The nanobody covered a largely helical surface of the phosphocarrier protein HPr from Eubacteriales, where a loop and its adjoining helix lie beside a hydrophobic patch. All structures and binding effects described here were inferred by computation, and none was observed experimentally.

Target sequence: MYRYETAVKNPTGLHARPASQMTQLCKKFSDNIALVCGTNRVNPKSIISILSAGIKQGTAVTVEVEGENEEAVCMQIVSLIENLTD

Starting nanobody: QVQLVESGGGSVQAGGSLRLSCVASGDIFNIYFYGWFRQAPGKEREGVAALDLELDATYYADSVKGRFTVSLDNAKNTVYLQMNSLKPEDTALYYCAADGDYLDSSGRKRTENYWGQGTQVTVSA

Folding the sequences together gives this model.
């Protein structure tokens, strides 16, 4: 398993448009992926799961990936989070 | 400003159906996303269904797939949640939500999130 902690900095957080971008990226990978926010464990391959978590601007998020290419997959997801503008 | 008003909630026996309505009014032309959420007593709010107008796509929680259908009537600016084969675990306060874009006074794009006050759905065994 590979883990990396980052933060959501964009104004809308992981809601609506950013949530759709996250889901589209994560579905490309067969790896097991989770976003961990406090006590919430979120499946980023499910837009409804992301929206239910209510991840807002300023939220610390740990990206967890388990699979054959877990570090490279994790860092792509982290890059998406850190480059959100919406 | 956008206002969302839910209706159509009520009591029904398990196996029954209800249709929830969410009427959107105000500055609605830049809404790009609608969602239905629910909150049962003692539980956290969860997403139920969503309609992404930019991608022309619908989404559902696994617990409601095949039973619930979200749709939009543009002529009435009304989002529906058709709920079939209702179960006691569907008992909750159901909320409509919307996201819309608009320009602020400085010309910057803003995304705003709007919520209704909710409509109660109660499903008895």
């Amino acid at each position: 398993m590979y883990r990396y902690e980052t933060a959501v900095k964009n104004p809308t957080g992981l809601h609506a448009r950013p949530a759709s971008q996250m889901t589209q990226l994560c579905k490309k990978f067969s790896d097991n992926i989770a976003l961990v926010c406090g006590t919430n464990r979120v499946n980023p391959k499910s837009i409804i799961s992301i929206l239910s978590a209510g991840i807002k601007q300023g939220t610390a998020v740990t990206v967890e990936v388990e699979g054959e290419n877990e570090e490279a997959v994790c860092m792509q997801i982290v890059s998406l989070i850190e480059n959100l503008t919406d | 400003q956008v206002q969302l008003v839910e209706s159509g909630g009520g009591s029904v026996q398990a196996g029954g159906s209800l249709r929830l309505s969410c009427v959107a009014s105000g500055d609605i032309f830049n809404i790009y996303f609608y969602g239905w959420f629910r909150q049962a007593p003692g539980k956290e709010r969860e997403g139920v269904a969503a309609l992404d107008l930019e991608l022309d796509a619908t989404y559902y929680a696994d617990s409601v797939k095949g039973r619930f259908t979200v749709s939009l009537d543009n002529a009435k600016n009304t989002v529906y949640l058709q709920m079939n084969s209702l179960k006691p675990e569907d008992t909750a306060l159901y909320y409509c939500a919307a996201d819309g874009d608009y320009l602020d006074s400085s010309g910057r794009k803003r995304t705003e999130n709007y919520w209704g006050q909710g409509t109660q759905v109660t499903v008895s065994a």

Numbering runs sequentially along each chain rather than by an antibody scheme. Initially, the binder's CDR1 and CDR3 met target His15, Ala16 and Arg17, with CDR2 Glu54 and CDR3 Asp101 forming salt bridges to the arginine. Binder Phe33, Phe37 and Tyr59 covered the patch formed by target Ile47, Ile48 and Leu51. Each variant altered the template, meaning the best design so far, and was compared with it.

## Variant 1

With D52N/L55S/Y59F, computed binding went down sharply. In the template's CDR2, Asp52 had grazed target Ser20, Leu55 had grazed Ser20 and Gln24, and Tyr59 had rested on Ile47 and Ile48. The variant could not be placed reliably, leaving the lost charge, aliphatic side chain and hydroxyl all as possible causes.

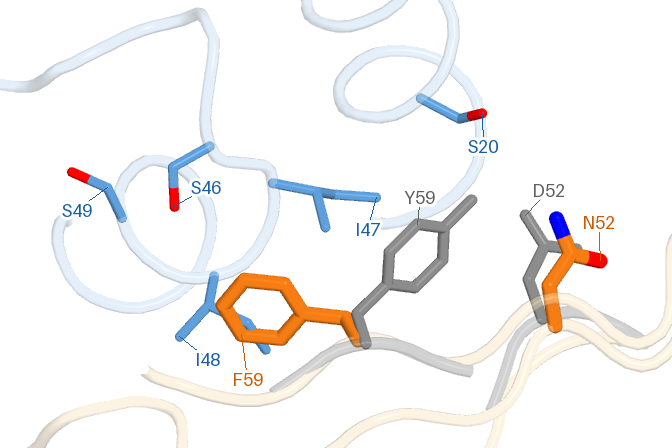
Y59F and D52N are overlaid on the template's pose near target Ser20, Ile47 and Ile48, with old side chains gray, new ones orange and target residues blue. These views use one predicted model apiece and draw its polar contacts as dashes; only those that persist from model to model count as bonds in the text.

## Variant 2

Y32D was predicted to be damaging. The CDR1 tyrosine had lain against target Ala16 and Arg17, and its replacement yielded no dependable complex. Although aspartate complements arginine's charge, it probably could not replace the ring's broad contact.

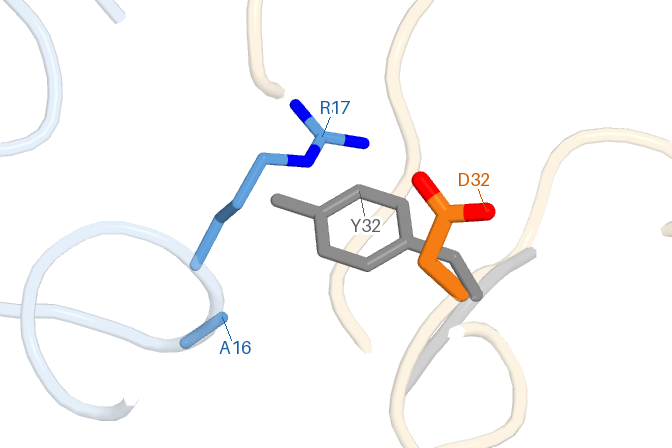
Y32D is overlaid on the template's pose beside target Ala16 and Arg17.

## Variant 3

Y32L/K109Y/N113L was expected to reduce affinity. It removed the binder's ring at Ala16 and Arg17, the CDR3 lysine near Arg17, and a CDR3 hydrogen bond to target His15. The binding geometry became uncertain. Any relief of lysine–arginine repulsion apparently failed to offset the other effects.

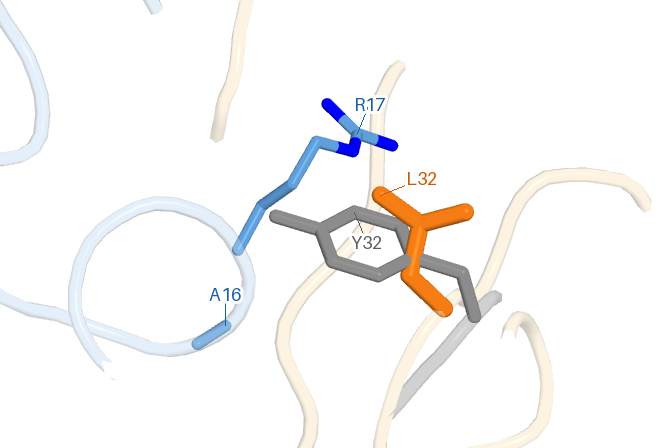
Y32L is superimposed on the template's pose next to target Ala16 and Arg17.

## Variant 4

Y32E alone was predicted to be severely damaging, and no reliable pose emerged. Glutamate reaches farther than aspartate but likewise lacks a flat face to lay against target Ala16 and Arg17. With binder Glu54 and Asp101 already engaging that arginine, another acid may have offered little.

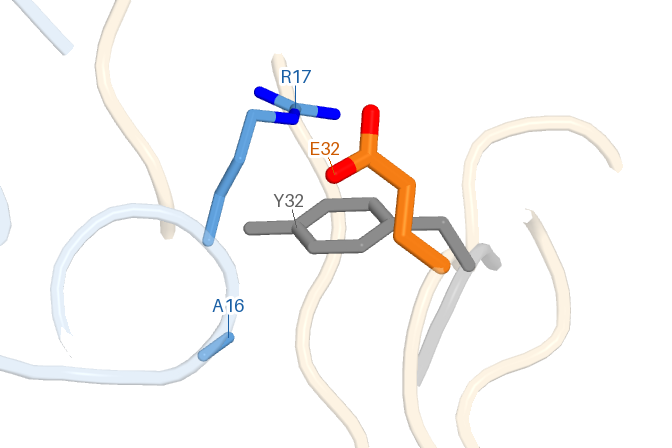
Y32E is laid onto the template's pose by target Ala16 and Arg17.

## Variant 5

Computed binding fell steeply for Y59F/D101W. Binder Tyr59, on target Ile47 and Ile48, lost its hydroxyl, while a bulky indole replaced the CDR3 carboxylate paired with Arg17. Losing that salt bridge was a plausible cause, but the complex was poorly defined and neither change was tested alone.

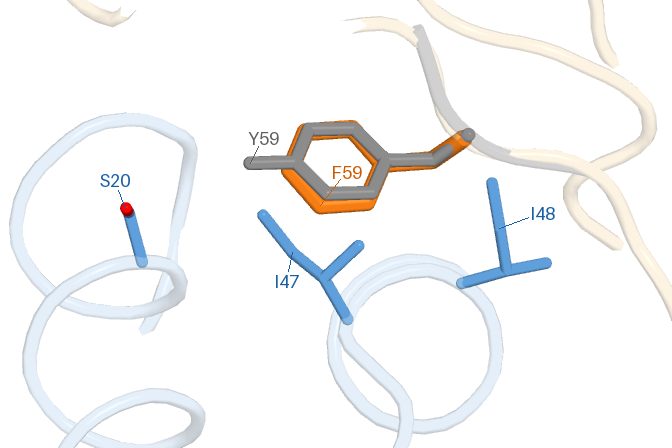
Y59F is overlaid on the template's pose near target Ser20, Ile47 and Ile48.

## Variant 6

I28T/D99Q was predicted to be advantageous and became the template. In CDR3, Asp99 had hydrogen-bonded to target His15 and rested against His15 and Ala16. Gln99 kept the Ala16 contact and bonded to the backbone of His15 and Arg17, as suits an amide that can both donate and accept hydrogen bonds. Binder Phe37, Thr111 and Asn113 gained contacts with target His15, Asp86 and Thr12, respectively. CDR1 position 28 had no persistent contact in either form, so position 99 seemed the likelier contributor, though it was not isolated.

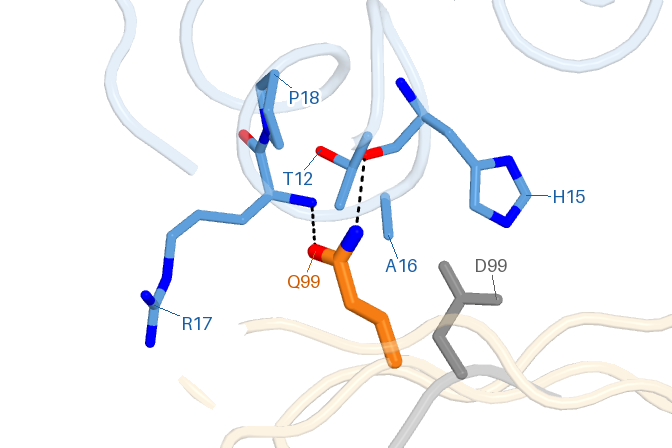
D99Q is shown with target Thr12, His15, Ala16, Arg17 and Pro18.

## Variant 7

Y32F/L53I lowered computed binding. The binder's ring still met target Arg17, and CDR2 position 53 remained without steady contact. However, binder Phe37 lost His15, Leu55 lost a contact it had made with Gln24, and the Gln99 hydrogen bond moved from the His15 backbone to that of Ala16. This suggested a shift in seating, attributable to either change.

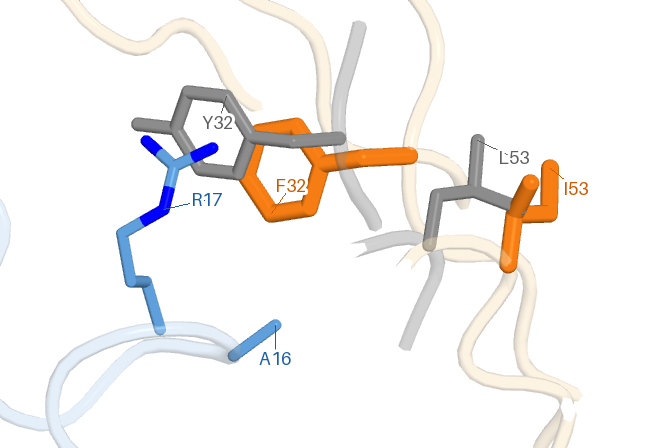
Y32F and L53I are shown with target Ala16 and Arg17.

## Variant 8

A large reduction in affinity was expected from Y32F/D104S. Phenylalanine again preserved the contact with target Arg17, and CDR3 position 104 had no lasting contact before or after. Binder Phe37 and Gln99 lost their interactions with His15, and Thr111 left target Asp86. An indirect effect on CDR3 shape was possible, but the changes could not be separated.

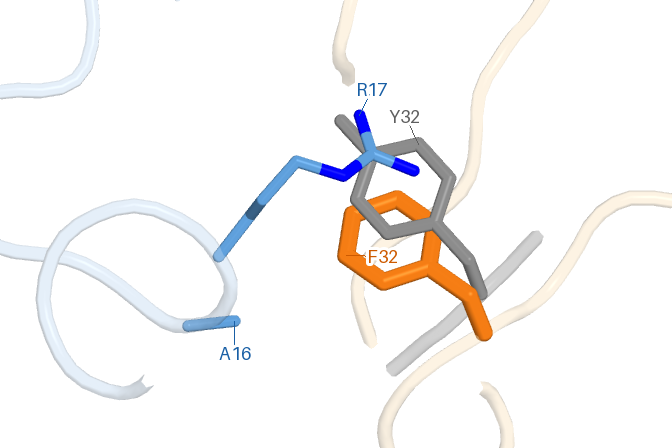
Y32F is shown against target Ala16 and Arg17.

## Variant 9

F33Y/L55S was predicted to be highly damaging. CDR1 Phe33 had spanned target Ala16 and Leu51, and CDR2 Leu55 had leaned on Gln24. The variant had no well-defined position on HPr. A hydroxyl may have fitted poorly between the nonpolar target residues, or serine may have been too small to reach Gln24.

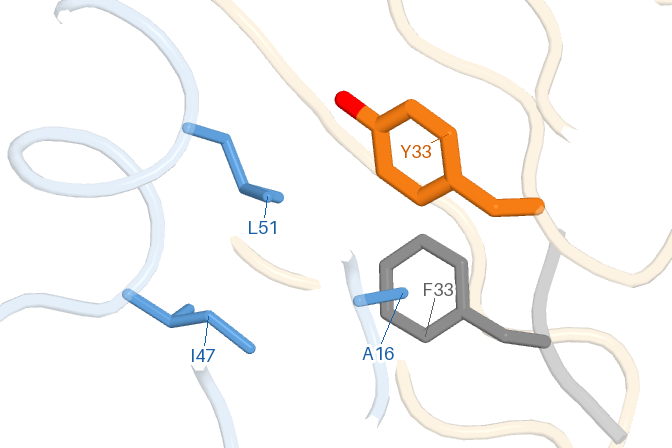
F33Y is shown with target Ala16, Ile47 and Leu51.

## Variant 10

Q99S made computed binding go up and was carried forward. Serine gave up glutamine's hydrogen bonds to the target backbone and only brushed His15 and Ala16. Binder Tyr32 regained contact with Ala16, while Thr111 lost target Asp86 and Asn113 lost Thr12. The contacts did not readily explain the gain, although a small neutral residue may have let neighbouring side chains settle more comfortably.

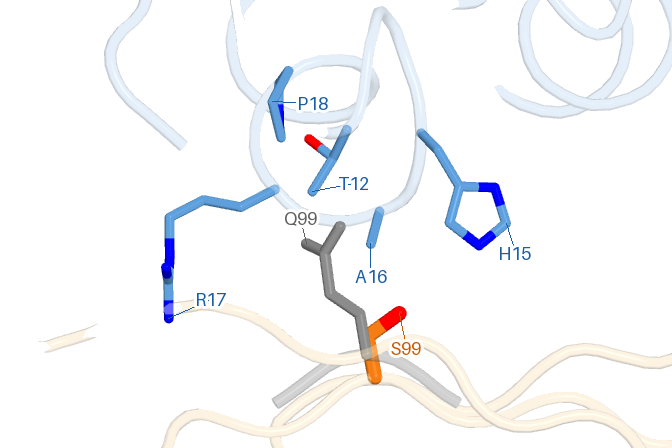
Q99S is shown with target Thr12, His15, Ala16, Arg17 and Pro18.

## Variant 11

Y102V was predicted to be tolerated, with essentially no change, and the template was retained. Neither side chain at this CDR3 position engaged HPr steadily, consistent with the ring being dispensable.

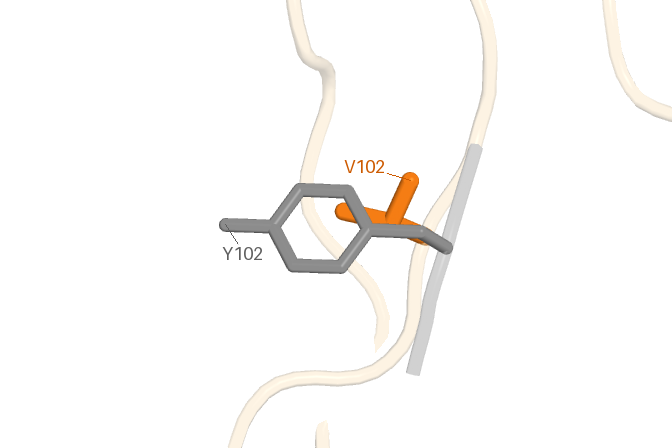
Y102V is shown with no target residue close enough to be drawn.

## Variant 12

On its own, L53I was expected to reduce affinity. Neither isomer had a stable target contact, so the interface offered no explanation. Isoleucine's branching next to the backbone may have disturbed CDR2, which could also have contributed in variant 7.

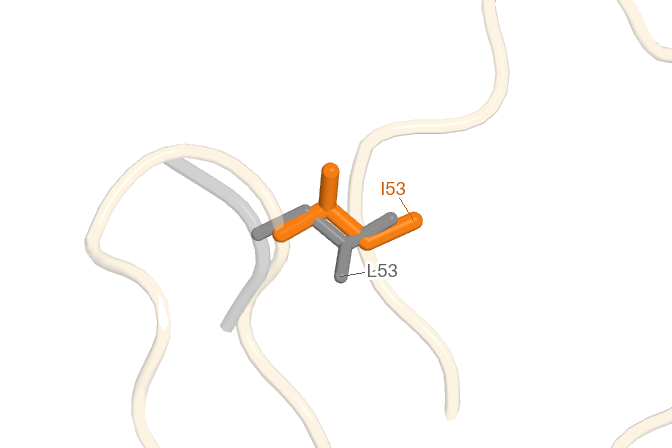
L53I is shown with no target residue within drawing range.

## Variant 13

Y32K/F33L sent computed binding far down. Both CDR1 rings were removed, one from target Ala16 and Arg17 and the other from Ala16 and Leu51, and the pose became unreliable. Lysine might have repelled the arginine, and leucine offered less surface than phenylalanine.

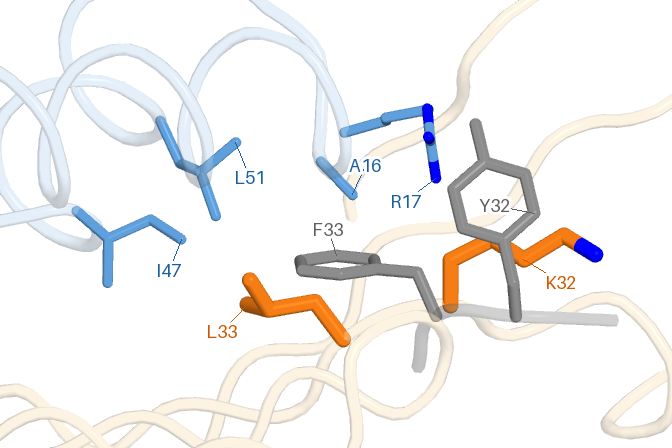
F33L and Y32K are shown with target Ala16, Arg17, Ile47 and Leu51.

## Variant 14

S99E/G100Y/R108D, all in CDR3, was predicted to be strongly damaging. Unlike the lightly engaged serine, Glu99 hydrogen-bonded to target His15 and the Ala16 backbone and pressed against Ala16. Binder Tyr32 lost Ala16, and Thr111 moved from target Thr12 to His15. Positions 100 and 108 had no steady contacts in either design. Burying a charge, losing glycine's flexibility or reversing a loop charge could each have outweighed the new bonds.

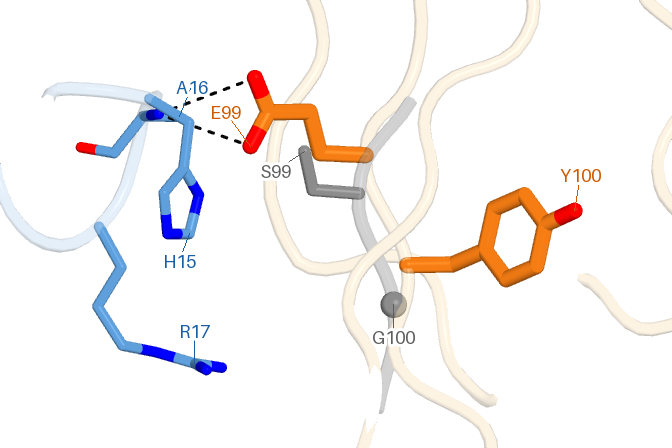
S99E and G100Y are shown near target His15, Ala16 and Arg17.

## Variant 15

F29P/Y32F/S105P was expected to enhance affinity and became the template. Binder Phe32 kept the tyrosine's contacts with target Ala16 and Arg17, and Thr111 gained a hydrogen bond to Arg17. Like the residues they replaced, the CDR1 and CDR3 prolines made no sustained target contact, but they may have stiffened the loops favorably. No single change could be credited, particularly as Y32F had also appeared in variants 7 and 8.

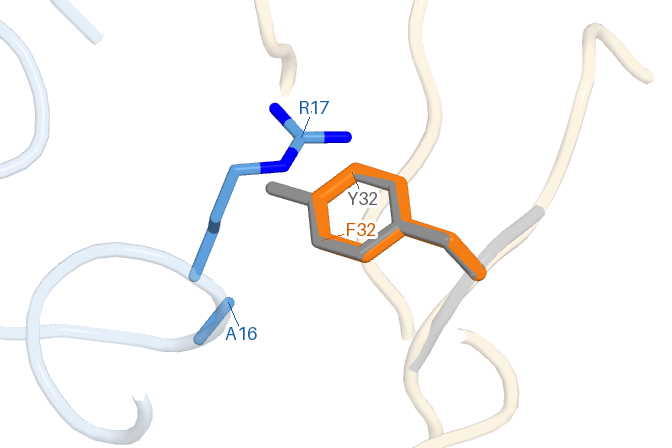
Y32F is shown beside target Ala16 and Arg17.

## Variant 16

For F32V/D101Y, computed binding dropped markedly and no trustworthy pose was obtained. The binder gave up both its ring against target Ala16 and Arg17 and the Asp101 salt bridge. Valine is short and tyrosine uncharged, so the arginine probably lost both packing and charge complementarity.

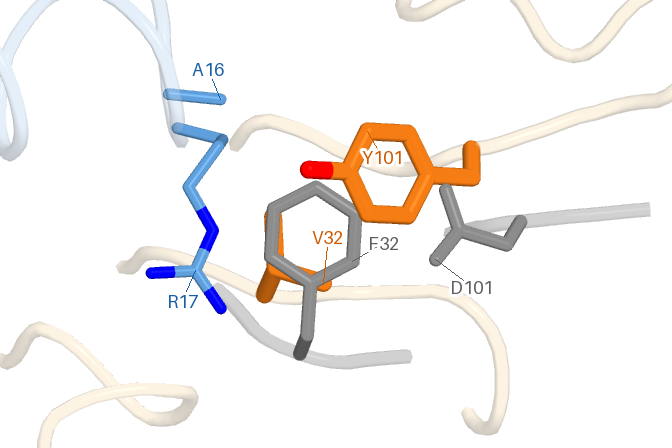
F32V and D101Y are shown with target Ala16 and Arg17.

## Variant 17

F32Y/L55D was expected to reduce affinity greatly. The restored tyrosine still lay on target Ala16 and Arg17, and binder Asp55 replaced leucine's packing on Gln24 with a hydrogen bond. The bond from binder Thr111 to Arg17 disappeared. Together with the L55S variants, this suggested that position 55 preferred a nonpolar residue, although it was never changed alone.

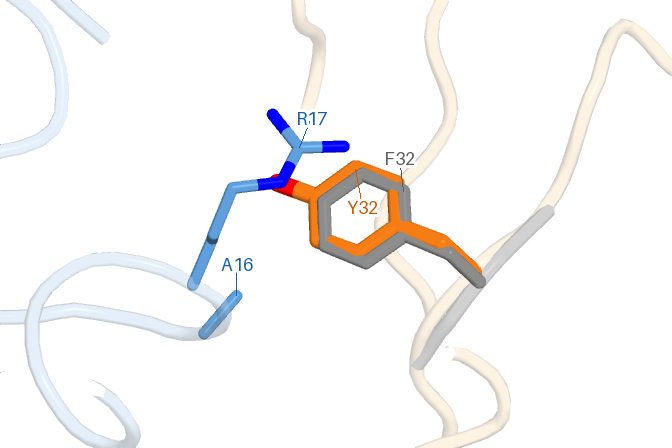
F32Y is shown next to target Ala16 and Arg17.

## Variant 18

F32Y/T111V/N113T was predicted to be damaging. Binder position 32 kept its contacts, and Thr113 touched target His15 as asparagine had. Val111 retained target Thr12 and reached Asp86, but lacked threonine's hydroxyl for bonding to Arg17. That loss may have mattered, though the accompanying changes prevented a firm assignment.

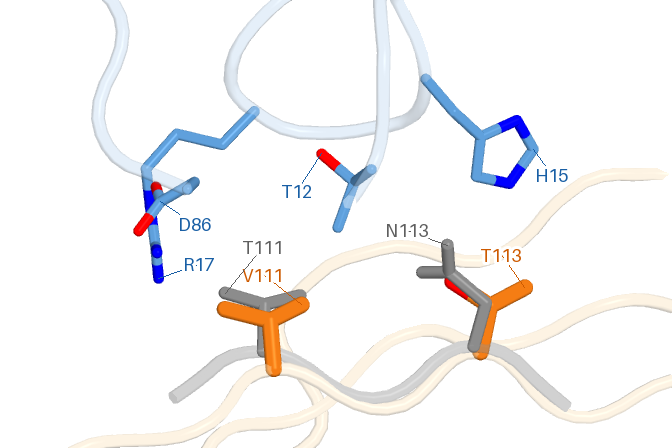
T111V and N113T are shown with target Thr12, His15, Arg17 and Asp86.

## The resulting design

Variant 15 was the best overall, carrying I28T/F29P/Y32F/D99S/S105P relative to the start. Its predicted binding was far better than that of the starting nanobody, and its interface was modelled with confidence.

Final nanobody: QVQLVESGGGSVQAGGSLRLSCVASGDTPNIFFYGWFRQAPGKEREGVAALDLELDATYYADSVKGRFTVSLDNAKNTVYLQMNSLKPEDTALYYCAASGDYLDPSGRKRTENYWGQGTQVTVSA

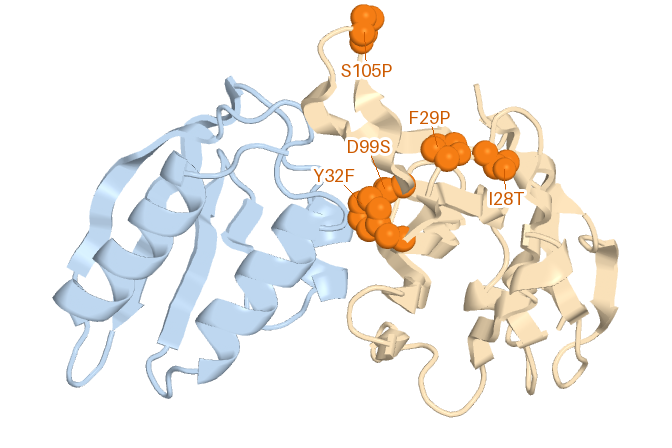
The final complex is shown with the target pale blue, the binder pale orange and the side chains that differ from the start as orange spheres.

The predictions favored surrounding target Arg17 with an aromatic ring at binder position 32, acids at 54 and 101, and a threonine hydroxyl at 111, while Lys109 remained nearby despite its like charge. On the nonpolar surface, the best design kept binder Phe33 against Ala16 and Leu51, Phe37 against Leu51, and Tyr59 against Ile47 and Ile48. At the edges, binder Leu55 rested on Gln24, Asn113 on His15 and Thr111 on Thr12, while Asp52 hydrogen-bonded to target Ser20 and Gly47 made a backbone hydrogen bond to target Ser52. Several of these positions were never varied, or varied only in combination.

Beside target His15 and Ala16, the predictions favored a small neutral residue at binder position 99 over a longer one with more hydrogen bonds. They argued most directly against acids at binder position 32 and isoleucine at 53. Less directly, they disfavored other nonaromatic residues at 32, replacing Phe33 or Asp101, and making position 55 polar.